# An antibody Fv against a Thioalkalivibrio cupin

The starting design is an antibody Fv that lays its heavy-chain CDR-H2 along a strand of the target, a cupin from Thioalkalivibrio. CDR-H3 and the light chain meet a neighboring loop.

Target: MRVITQNEHEFHPMGSDSDLEVCMVREAENGGISGFIRIRKGATLPRHRHIDAEETYMIKGRMDLGDGRIAQAGDYLVMDPDEVHEMVAMEDSLFFVTAHKGVEWL

Starting design: VH: EVQLQESGPGLVKPSQSLSLTCTVTGYSMTSVYPWNWLRQLPGNKLEWMGYIFFGFLIAYNPSLKRRISITRDTSKNQFFLQLNSVTTEDTATYYCARAYGKKKLAMDYWGQGTSVTVSS VL: DIQMTQTTSSLSASLGDRVTISCRASQDIKKKLNWYQQKPDGTVKLLIYYANNLQSGVPSRFSGSGSGTDYSLTISNLDQDDIATYFCQQSNSFFYTFGGGTKLEIK

The two are predicted to dock like this:
């Protein structure tokens, strides 16, 4: 059993924009990836393609999913392989993601 | 001191795949930096090819039209470039580089460069 | 994609001179602009990041300025070691692009 405590979480910018941050907590060569995504209100998670299926759990905030639906705290999302989308944070948001493989920016 | 070094074949035939390795010393790749491949084409044209970030976030230059694959092996402290279906237009000097992630997002350490010729 | 233009491809100056190298982006890049020096042997070093921040270990005679679409690198008190090609590069998008380079020669 491995435990990564909340105090050990280190968030890093996903690019040159400090409004989008990631904290990776698991990366296994054959076992996939898991991490937390933190997005400031008004910021966009840019258009990207999911390389494999991704499960997402909303911890805080509200995200406009780009198709008229809004995800909020407590919601569970699954993205299919090759799905392309972008999302906009309506509030400061935090979600957990896990996938076998990550994303490719478009 | 962080050092990057490119290695691989200097000559590749057209239609084959180009495979390069970047070996990182003085720093562990388990850190959260984008690891980049770049090339310099004839005429001093410097082109960013792509990066791998966390082993999870991938970005490729659209001009490479899905011919490119960037992967890493953290146990060997290495990351790799594969460019498929090469032509003579892929003749270049290839560089690997680390980008610093915070506010900087600039390539602060570069390899020495390795020359690759695509010729029959 | 964001195009970066360095209209001056080569520049000749004397030791001790002050030169300015220009770089223009096809859209606002919000100061996410870096400058690199490539020596004749092919080695590349970062000089300036985020438009005007000097990288550690770079002489203070190098400076950067600009905002929006227009940026410049200034080299004061030119030294023989400044013989190089200078590239600007944007990091505003996830798809990085470079200017065409400006080759600096000393008379």
């Amino acid at each position: 059993m491995r435990v990564i405590t909340q105090n050990e979480h280190e968030f890093h910018p996903m690019g040159s924009d400090s409004d989008l941050e990631v904290c990776m907590v698991r990366e296994a060569e054959n076992g996939g990836i898991s991490g937390f995504i933190r997005i400031r209100k008004g910021a966009t998670l840019p258009r990207h393609r999911h390389i494999d299926a991704e499960e997402t759990y909303m911890i805080k905030g509200r995200m406009d999913l780009g198709d008229g639906r809004i995800a909020q705290a407590g919601d569970y999302l699954v993205m299919d392989p090759d799905e392309v989308h972008e999302m906009v944070a309506m509030e400061d948001s935090l979600f957990f993601v896990t996938a076998h493989k990550g994303v490719e920016w478009l | 001191e962080v050092q990057l070094q490119e290695s691989g074949p200097g000559l590749v035939k057209p239609s084959q795949s180009l495979s390069l390795t970047c070996t990182v010393t003085g720093y562990s790749m388990t850190s959260v930096y984008p690891w980049n491949w770049l090339r310099q084409l004839p005429g001093n044209k410097l082109e960013w090819m792509g990066y791998i970030f966390f082993g999870f976030l991938i970005a490729y230059n659209p001009s490479l039209k899905r011919r490119i694959s960037i992967t890493r092996d953290t146990s060997k402290n290495q990351f790799f470039l594969q460019l498929n279906s090469v032509t003579t237009e892929d003749t270049a000097t290839y560089y690997c580089a680390r980008a610093y992630g915070k506010k900087k997002l600039a390539m602060d350490y570069w390899g020495q460069g390795t020359s690759v010729t695509v010729s029959s | 994609d964001i195009q970066m233009t360095q209209t001056t491809s080569s520049l000749s100056a004397s030791l001790g001179d002050r030169v300015t190298i220009s770089c223009r982006a096809s859209q606002d890049i919000k100061k996410k602009l870096n400058w690199y020096q490539q020596k004749p042997d092919g080695t590349v070093k970062l000089l300036i990041y985020y438009a005007n921040n000097l990288q550690s270990g770079v002489p203070s005679r190098f400076s950067g300025s600009g905002s929006g679409t227009d940026y410049s690198l200034t080299i004061s008190n030119l030294d023989q070691d400044d013989i190089a090609t200078y590239f600007c590069q944007q990091s505003n998008s996830f798809f990085y692009t470079f200017g065409g380079g400006t080759k600096l020669e000393i008379k």

Numbering runs sequentially along each chain. Heavy-chain Phe56 and Ile58 form backbone hydrogen bonds with the target strand carrying Val103 and Trp105, while heavy-chain Phe54 covers target Val22 and Met24.

All complexes here are computed models, so every binding outcome is a prediction rather than a measurement. Each step alters the template, the best design so far.

## Around target Trp105 and Ser16

Step 1 is light-chain Phe95Met, replacing a ring that rests on target Trp105 and Leu106. With this substitution, the target is predicted to find the Fv a far looser partner. The variant has no reliable modeled placement, so contacts cannot explain the loss.

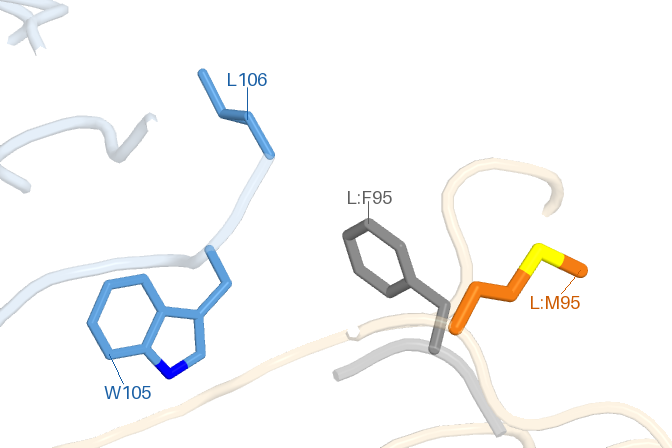
Light-chain Phe95Met, overlaid on the earlier pose near target Trp105 and Leu106, with the old side chain gray, the new one orange and the target blue. These views use one predicted model apiece and draw its polar contacts as dashes; the discussion ignores those that don't recur across predictions.

Step 2, heavy-chain Leu105Ser, removes a leucine lying against target Gly15 and Ser16. The predicted call is better, and the variant becomes the template. The serine hydrogen-bonds to Ser16, which may suit this polar spot, and heavy-chain Phe54 and Phe56 gain packing on target Glu27 and Val103, respectively.

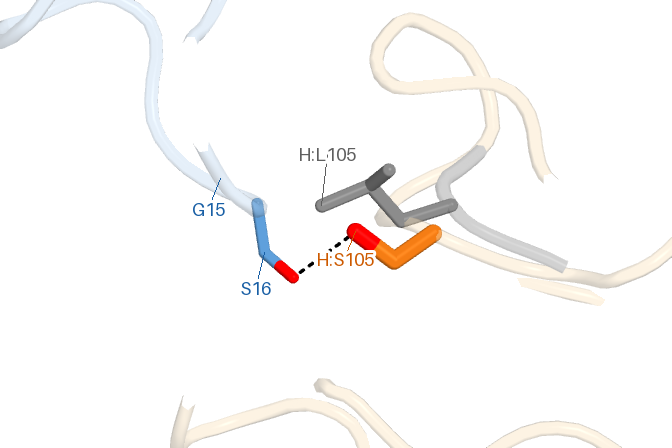
Heavy-chain Leu105Ser beside target Gly15 and Ser16.

Step 3 combines heavy-chain Pro34Phe, where proline has no steady contact, with Ser105Leu, at the serine bonded to target Ser16. The pair outperforms the template in prediction and is carried forward. Leucine resumes its packing, and Phe34 reaches target Met14, as do heavy-chain Phe53 and Phe56. Only Phe34 now differs from the start, so it accounts for the gain over that design, probably by enclosing the flexible, nonpolar methionine in aromatic rings.

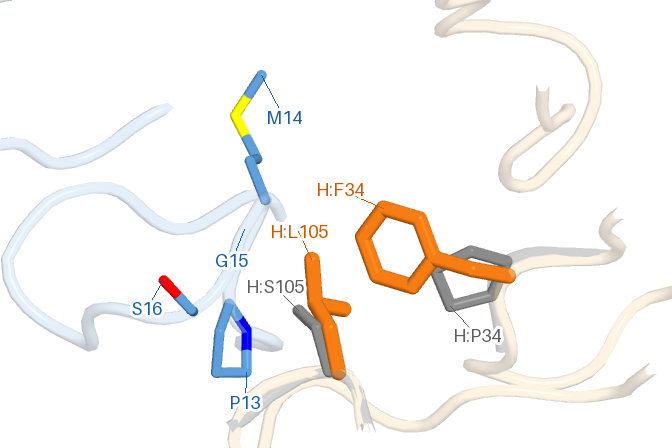
Heavy-chain Ser105Leu and Pro34Phe along target Pro13 to Ser16.

## CDR-H1, CDR-H2 and the Met14 patch

Step 4 makes heavy-chain Phe34Met and Tyr60Asn, whose rings touch target Met14 and Glu104, respectively. The target is expected to find this a much looser partner. Met34 still meets Met14, but Asn60 only grazes Glu104. Losing either broad ring surface could be responsible.

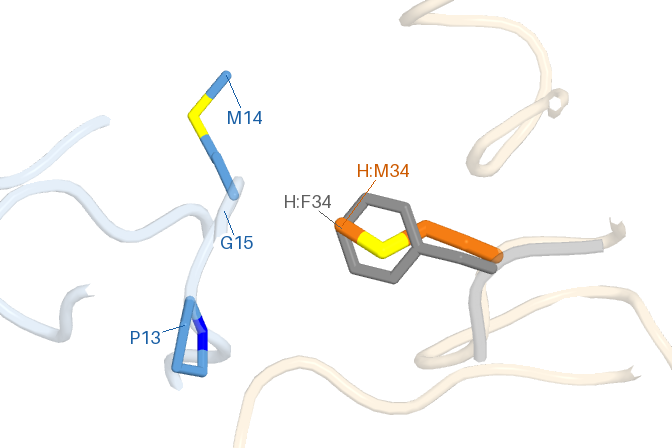
Heavy-chain Phe34Met near target Pro13, Met14 and Gly15.

Step 5 pairs heavy-chain Phe53Tyr with Phe56Leu. Phe53 touches target Met14 and Val22, and Phe56 touches Met14, Met24, Ile33 and Gly102. The computed call is little difference, so the template stays. Tyr53 adds a hydrogen bond to the backbone of target Pro13, while Leu56 keeps the strand pairing and much of the packing. Leucine may be hydrophobic enough here, or the effects may cancel.

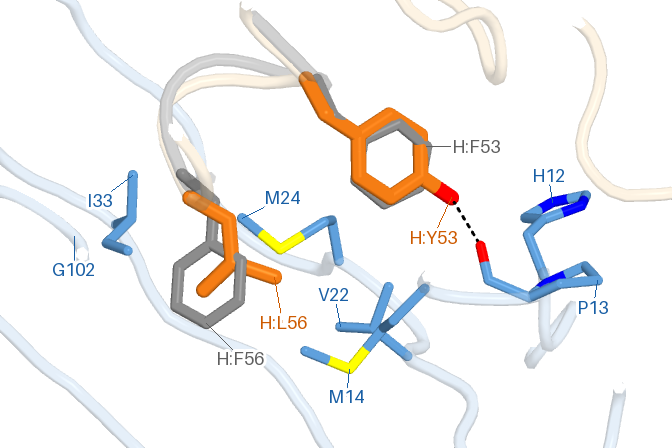
Heavy-chain Phe56Leu and Phe53Tyr among target Pro13, Met14, Val22, Met24 and Ile33.

Step 6 brings heavy-chain Phe34Met, Phe54Ile, Phe56Met and Gly101Gln. The three rings cover target Met14, Met24, Glu27 and Ile33, and the glycine skims the Pro13 loop. This set is predicted to underperform the template. Met34 and Ile54 retain nonpolar contacts and Gln101 bonds to the Pro13 backbone, but Met56 keeps only its strand hydrogen bonding. Thinner hydrophobic coverage is a plausible cause.

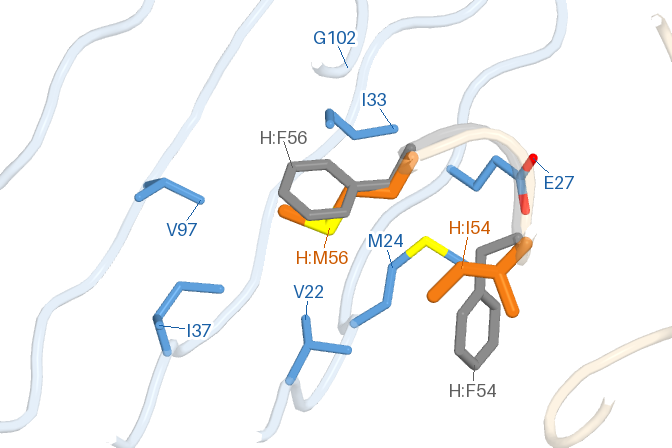
Heavy-chain Phe56Met and Phe54Ile facing target Val22, Met24, Glu27 and Ile33.

Step 7, heavy-chain Met29Ile, changes a residue with no lasting target contact. The target should, by prediction, find an essentially unchanged partner. Isoleucine also stays clear of it, which likely explains the tie, and the template stands.

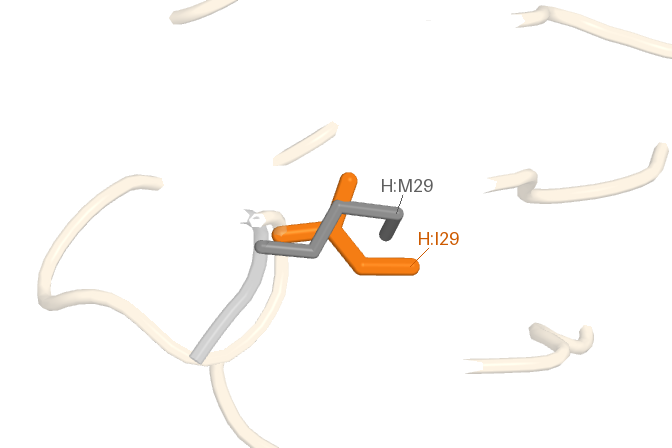
Heavy-chain Met29Ile, with no target residue close enough to draw.

Step 8 introduces heavy-chain Val32Pro, Phe53Tyr, Gly55Ala and Met107Ile. Val32 touches target His12, Phe53 touches Met14 and Val22, the Gly55 backbone bonds to Glu27, and Met107 has no steady contact. The modeled call is better, and all four enter the template. Pro32 stays on His12, Tyr53 packs on Pro13 and bonds to its backbone, Ala55 adds packing on Glu27, and Ile107 remains out of contact. Proline and alanine might stiffen their loops, but this step cannot apportion credit.

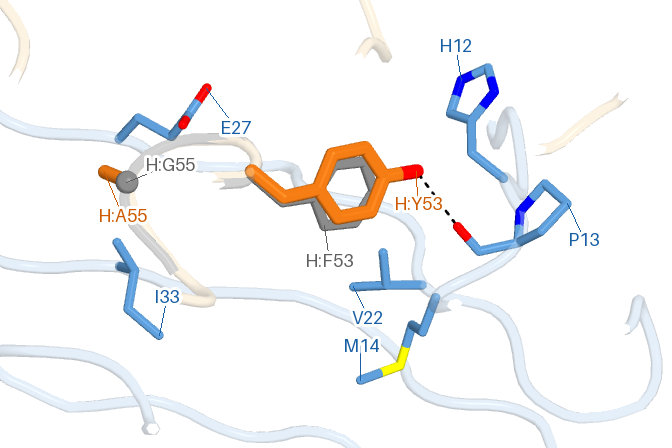
Heavy-chain Phe53Tyr and Gly55Ala near target Pro13, Met14, Val22 and Glu27.

## CDR-L3 and the Pro13 loop

Step 9 joins heavy-chain Gly101Ser, which replaces a glycine brushing target Pro13 and Gly15, with light-chain Phe94Pro, which replaces a ring on target Pro46 and Trp105. Predicted binding roughly matches the template, which is retained. Ser101 packs on Pro13, while Pro94 holds Trp105 but loses Pro46. Small gains and losses may balance.

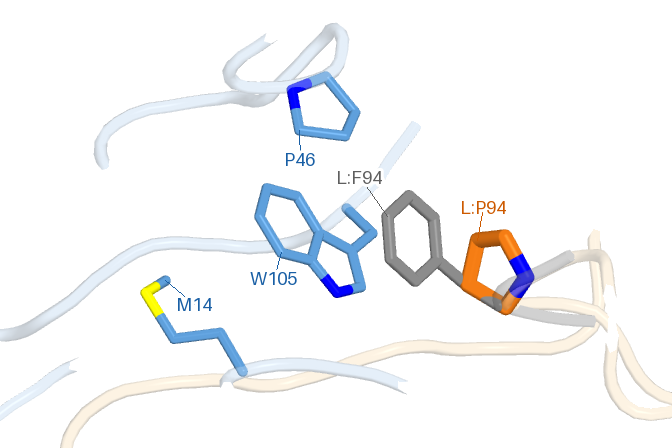
Light-chain Phe94Pro near target Met14, Pro46 and Trp105.

Step 10 is light-chain Ser91Leu, at a serine whose backbone bonds to target Ser16. The target is expected to hold this partner about equally well, and serine stays. Leucine packs on Ser16 instead, while light-chain Lys32 loses its contact there, suggesting an even exchange.

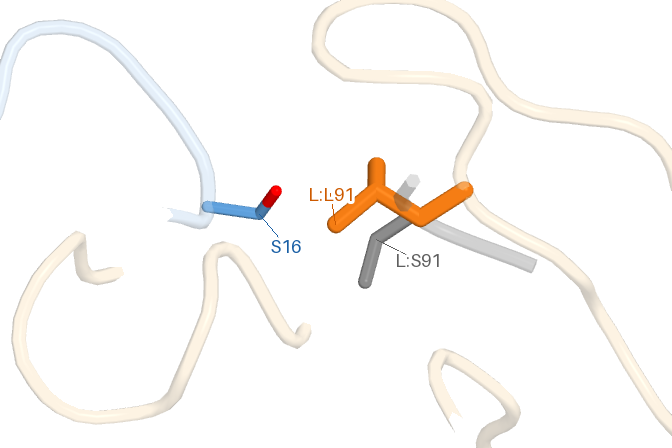
Light-chain Ser91Leu beside target Ser16.

Step 11 makes heavy-chain Tyr53Phe and light-chain Phe95Gly, whose original residues contact target Pro13 and Leu106, respectively. The prediction calls it about even, leaving the template in place. Phe53 returns to Met14 and Val22. Gly95 loses contact, but light-chain Phe94 takes over Leu106, perhaps compensating. The ring at 95 is thus dispensable in this setting, and the result of step 1 remains unexplained.

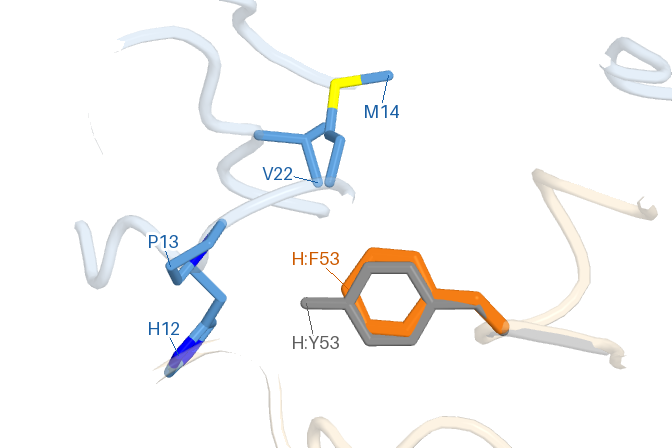
Heavy-chain Tyr53Phe near target Pro13, Met14 and Val22.

Step 12 combines heavy-chain Lys104Tyr and Leu105Asp with light-chain Ser91Gln and Phe94Gln. The first three positions meet target Ser16, and the last meets Pro46 and Trp105. The variant is computed to fall short of the template. Gln91 keeps the backbone bond and Gln94 stays on Trp105, but Tyr104 scarcely reaches Ser16 and Asp105 disengages. The loop probably loses support, and aspartate may be unwelcome near target Asp17.

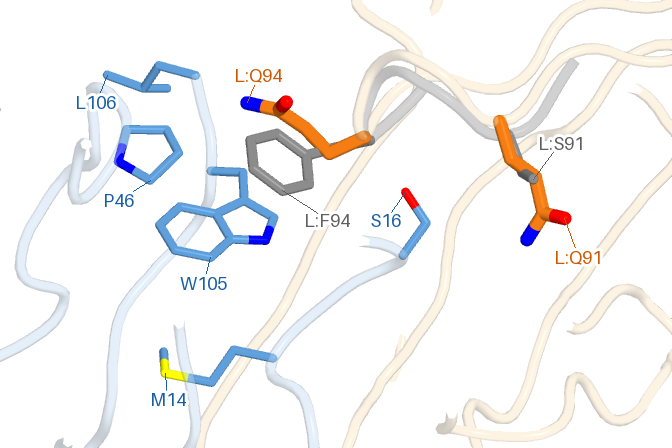
Light-chain Phe94Gln and Ser91Gln near target Ser16, Pro46 and Trp105.

## The CDR-H2 turn and paired strand

Step 13 makes heavy-chain Phe54His and Ile58Pro. Phe54 covers target Val22, Met24 and Glu27, and the Ile58 backbone pairs with Val103 and Trp105. The target is predicted to find a far looser partner, and no dependable bound arrangement emerges. Proline lacks the amide hydrogen used in strand pairing, and histidine is more polar than phenylalanine, so either could be at fault.

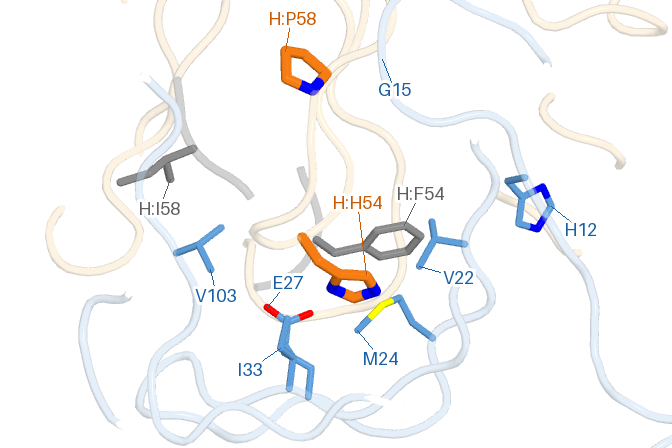
Heavy-chain Phe54His and Ile58Pro with target Val22, Met24, Glu27 and Val103.

Step 14, heavy-chain Ala55Gly, removes the methyl group of a residue that packs on and bonds to target Glu27. The computed call is no appreciable difference, and alanine stays. Glycine has only a glancing contact with Glu27, so alanine's contacts seem unlikely to explain the gain in step 8 alone.

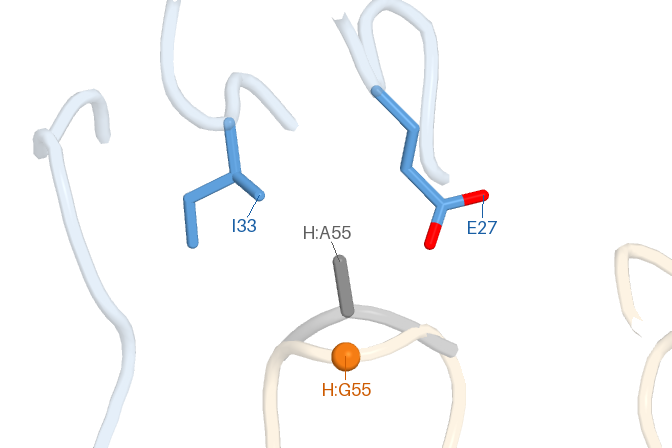
Heavy-chain Ala55Gly near target Glu27 and Ile33.

Step 15 introduces heavy-chain Phe34Asp, Ala55Pro, Phe56Asp and Leu57Met. The original residues contact, in order, target Met14, Glu27, the hydrophobic patch around Met24 and Ile33, and Val103 with Trp105. In prediction, the set falls far below the template. Asp34 leaves Met14, and Asp56 abandons the patch for target Lys101 while keeping its backbone pairing. Pro55 shifts to Ile33, Met57 shifts to Met14, and the salt bridge from heavy-chain Arg72 to Glu27 disappears. Placing charges against nonpolar surface is a likely contributor.

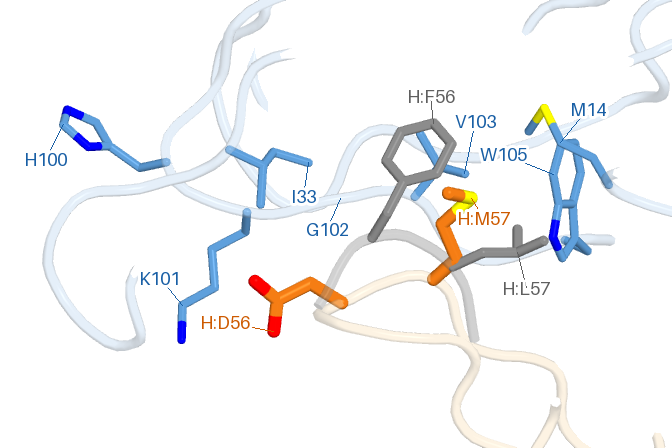
Heavy-chain Phe56Asp and Leu57Met near target Met14, Ile33, Lys101, Val103 and Trp105.

## What this target wants

The best design is the template from step 8, carrying heavy-chain Val32Pro, Pro34Phe, Phe53Tyr, Gly55Ala and Met107Ile. It is predicted to bind far better than the start, through a confidently modeled interface.

Final design: VH: EVQLQESGPGLVKPSQSLSLTCTVTGYSMTSPYFWNWLRQLPGNKLEWMGYIYFAFLIAYNPSLKRRISITRDTSKNQFFLQLNSVTTEDTATYYCARAYGKKKLAIDYWGQGTSVTVSS VL: DIQMTQTTSSLSASLGDRVTISCRASQDIKKKLNWYQQKPDGTVKLLIYYANNLQSGVPSRFSGSGSGTDYSLTISNLDQDDIATYFCQQSNSFFYTFGGGTKLEIK

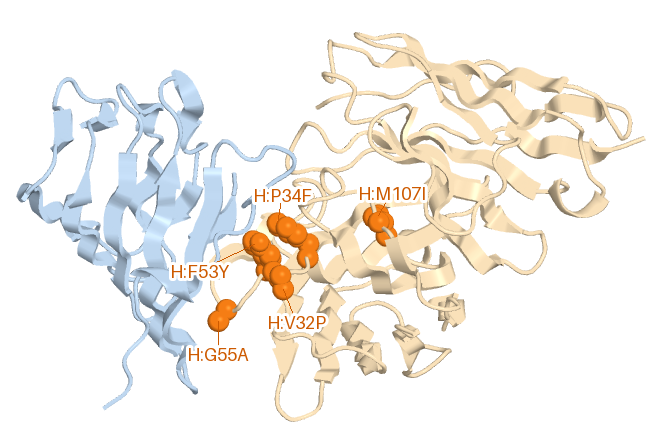
The final complex, with the target pale blue, the binder pale orange and side chains that differ from the start as orange spheres.

The predictions favor an intact backbone pairing of heavy-chain 56 and 58 with target Val103 and Trp105, surrounded by large nonpolar side chains. Phenylalanine at heavy-chain 34, against target Met14, has the clearest support. The best design also keeps phenylalanine at heavy-chain 54 and 56 over target Val22, Met24 and Ile33, Tyr60 on target Glu104, and Arg72 opposite target Glu27.

The margins appear more permissive. Heavy-chain 53 accepts either phenylalanine or tyrosine, 55 accepts glycine or alanine, and 105 can meet target Ser16 with leucine or serine. Light-chain 91 accepts serine or leucine.

The predictions disfavor methionine at light-chain 95, at least in the starting design. They also argue against acidic residues on the hydrophobic patch, proline in the paired strand, and removing several heavy-chain rings together, although these warnings rest on combined substitutions.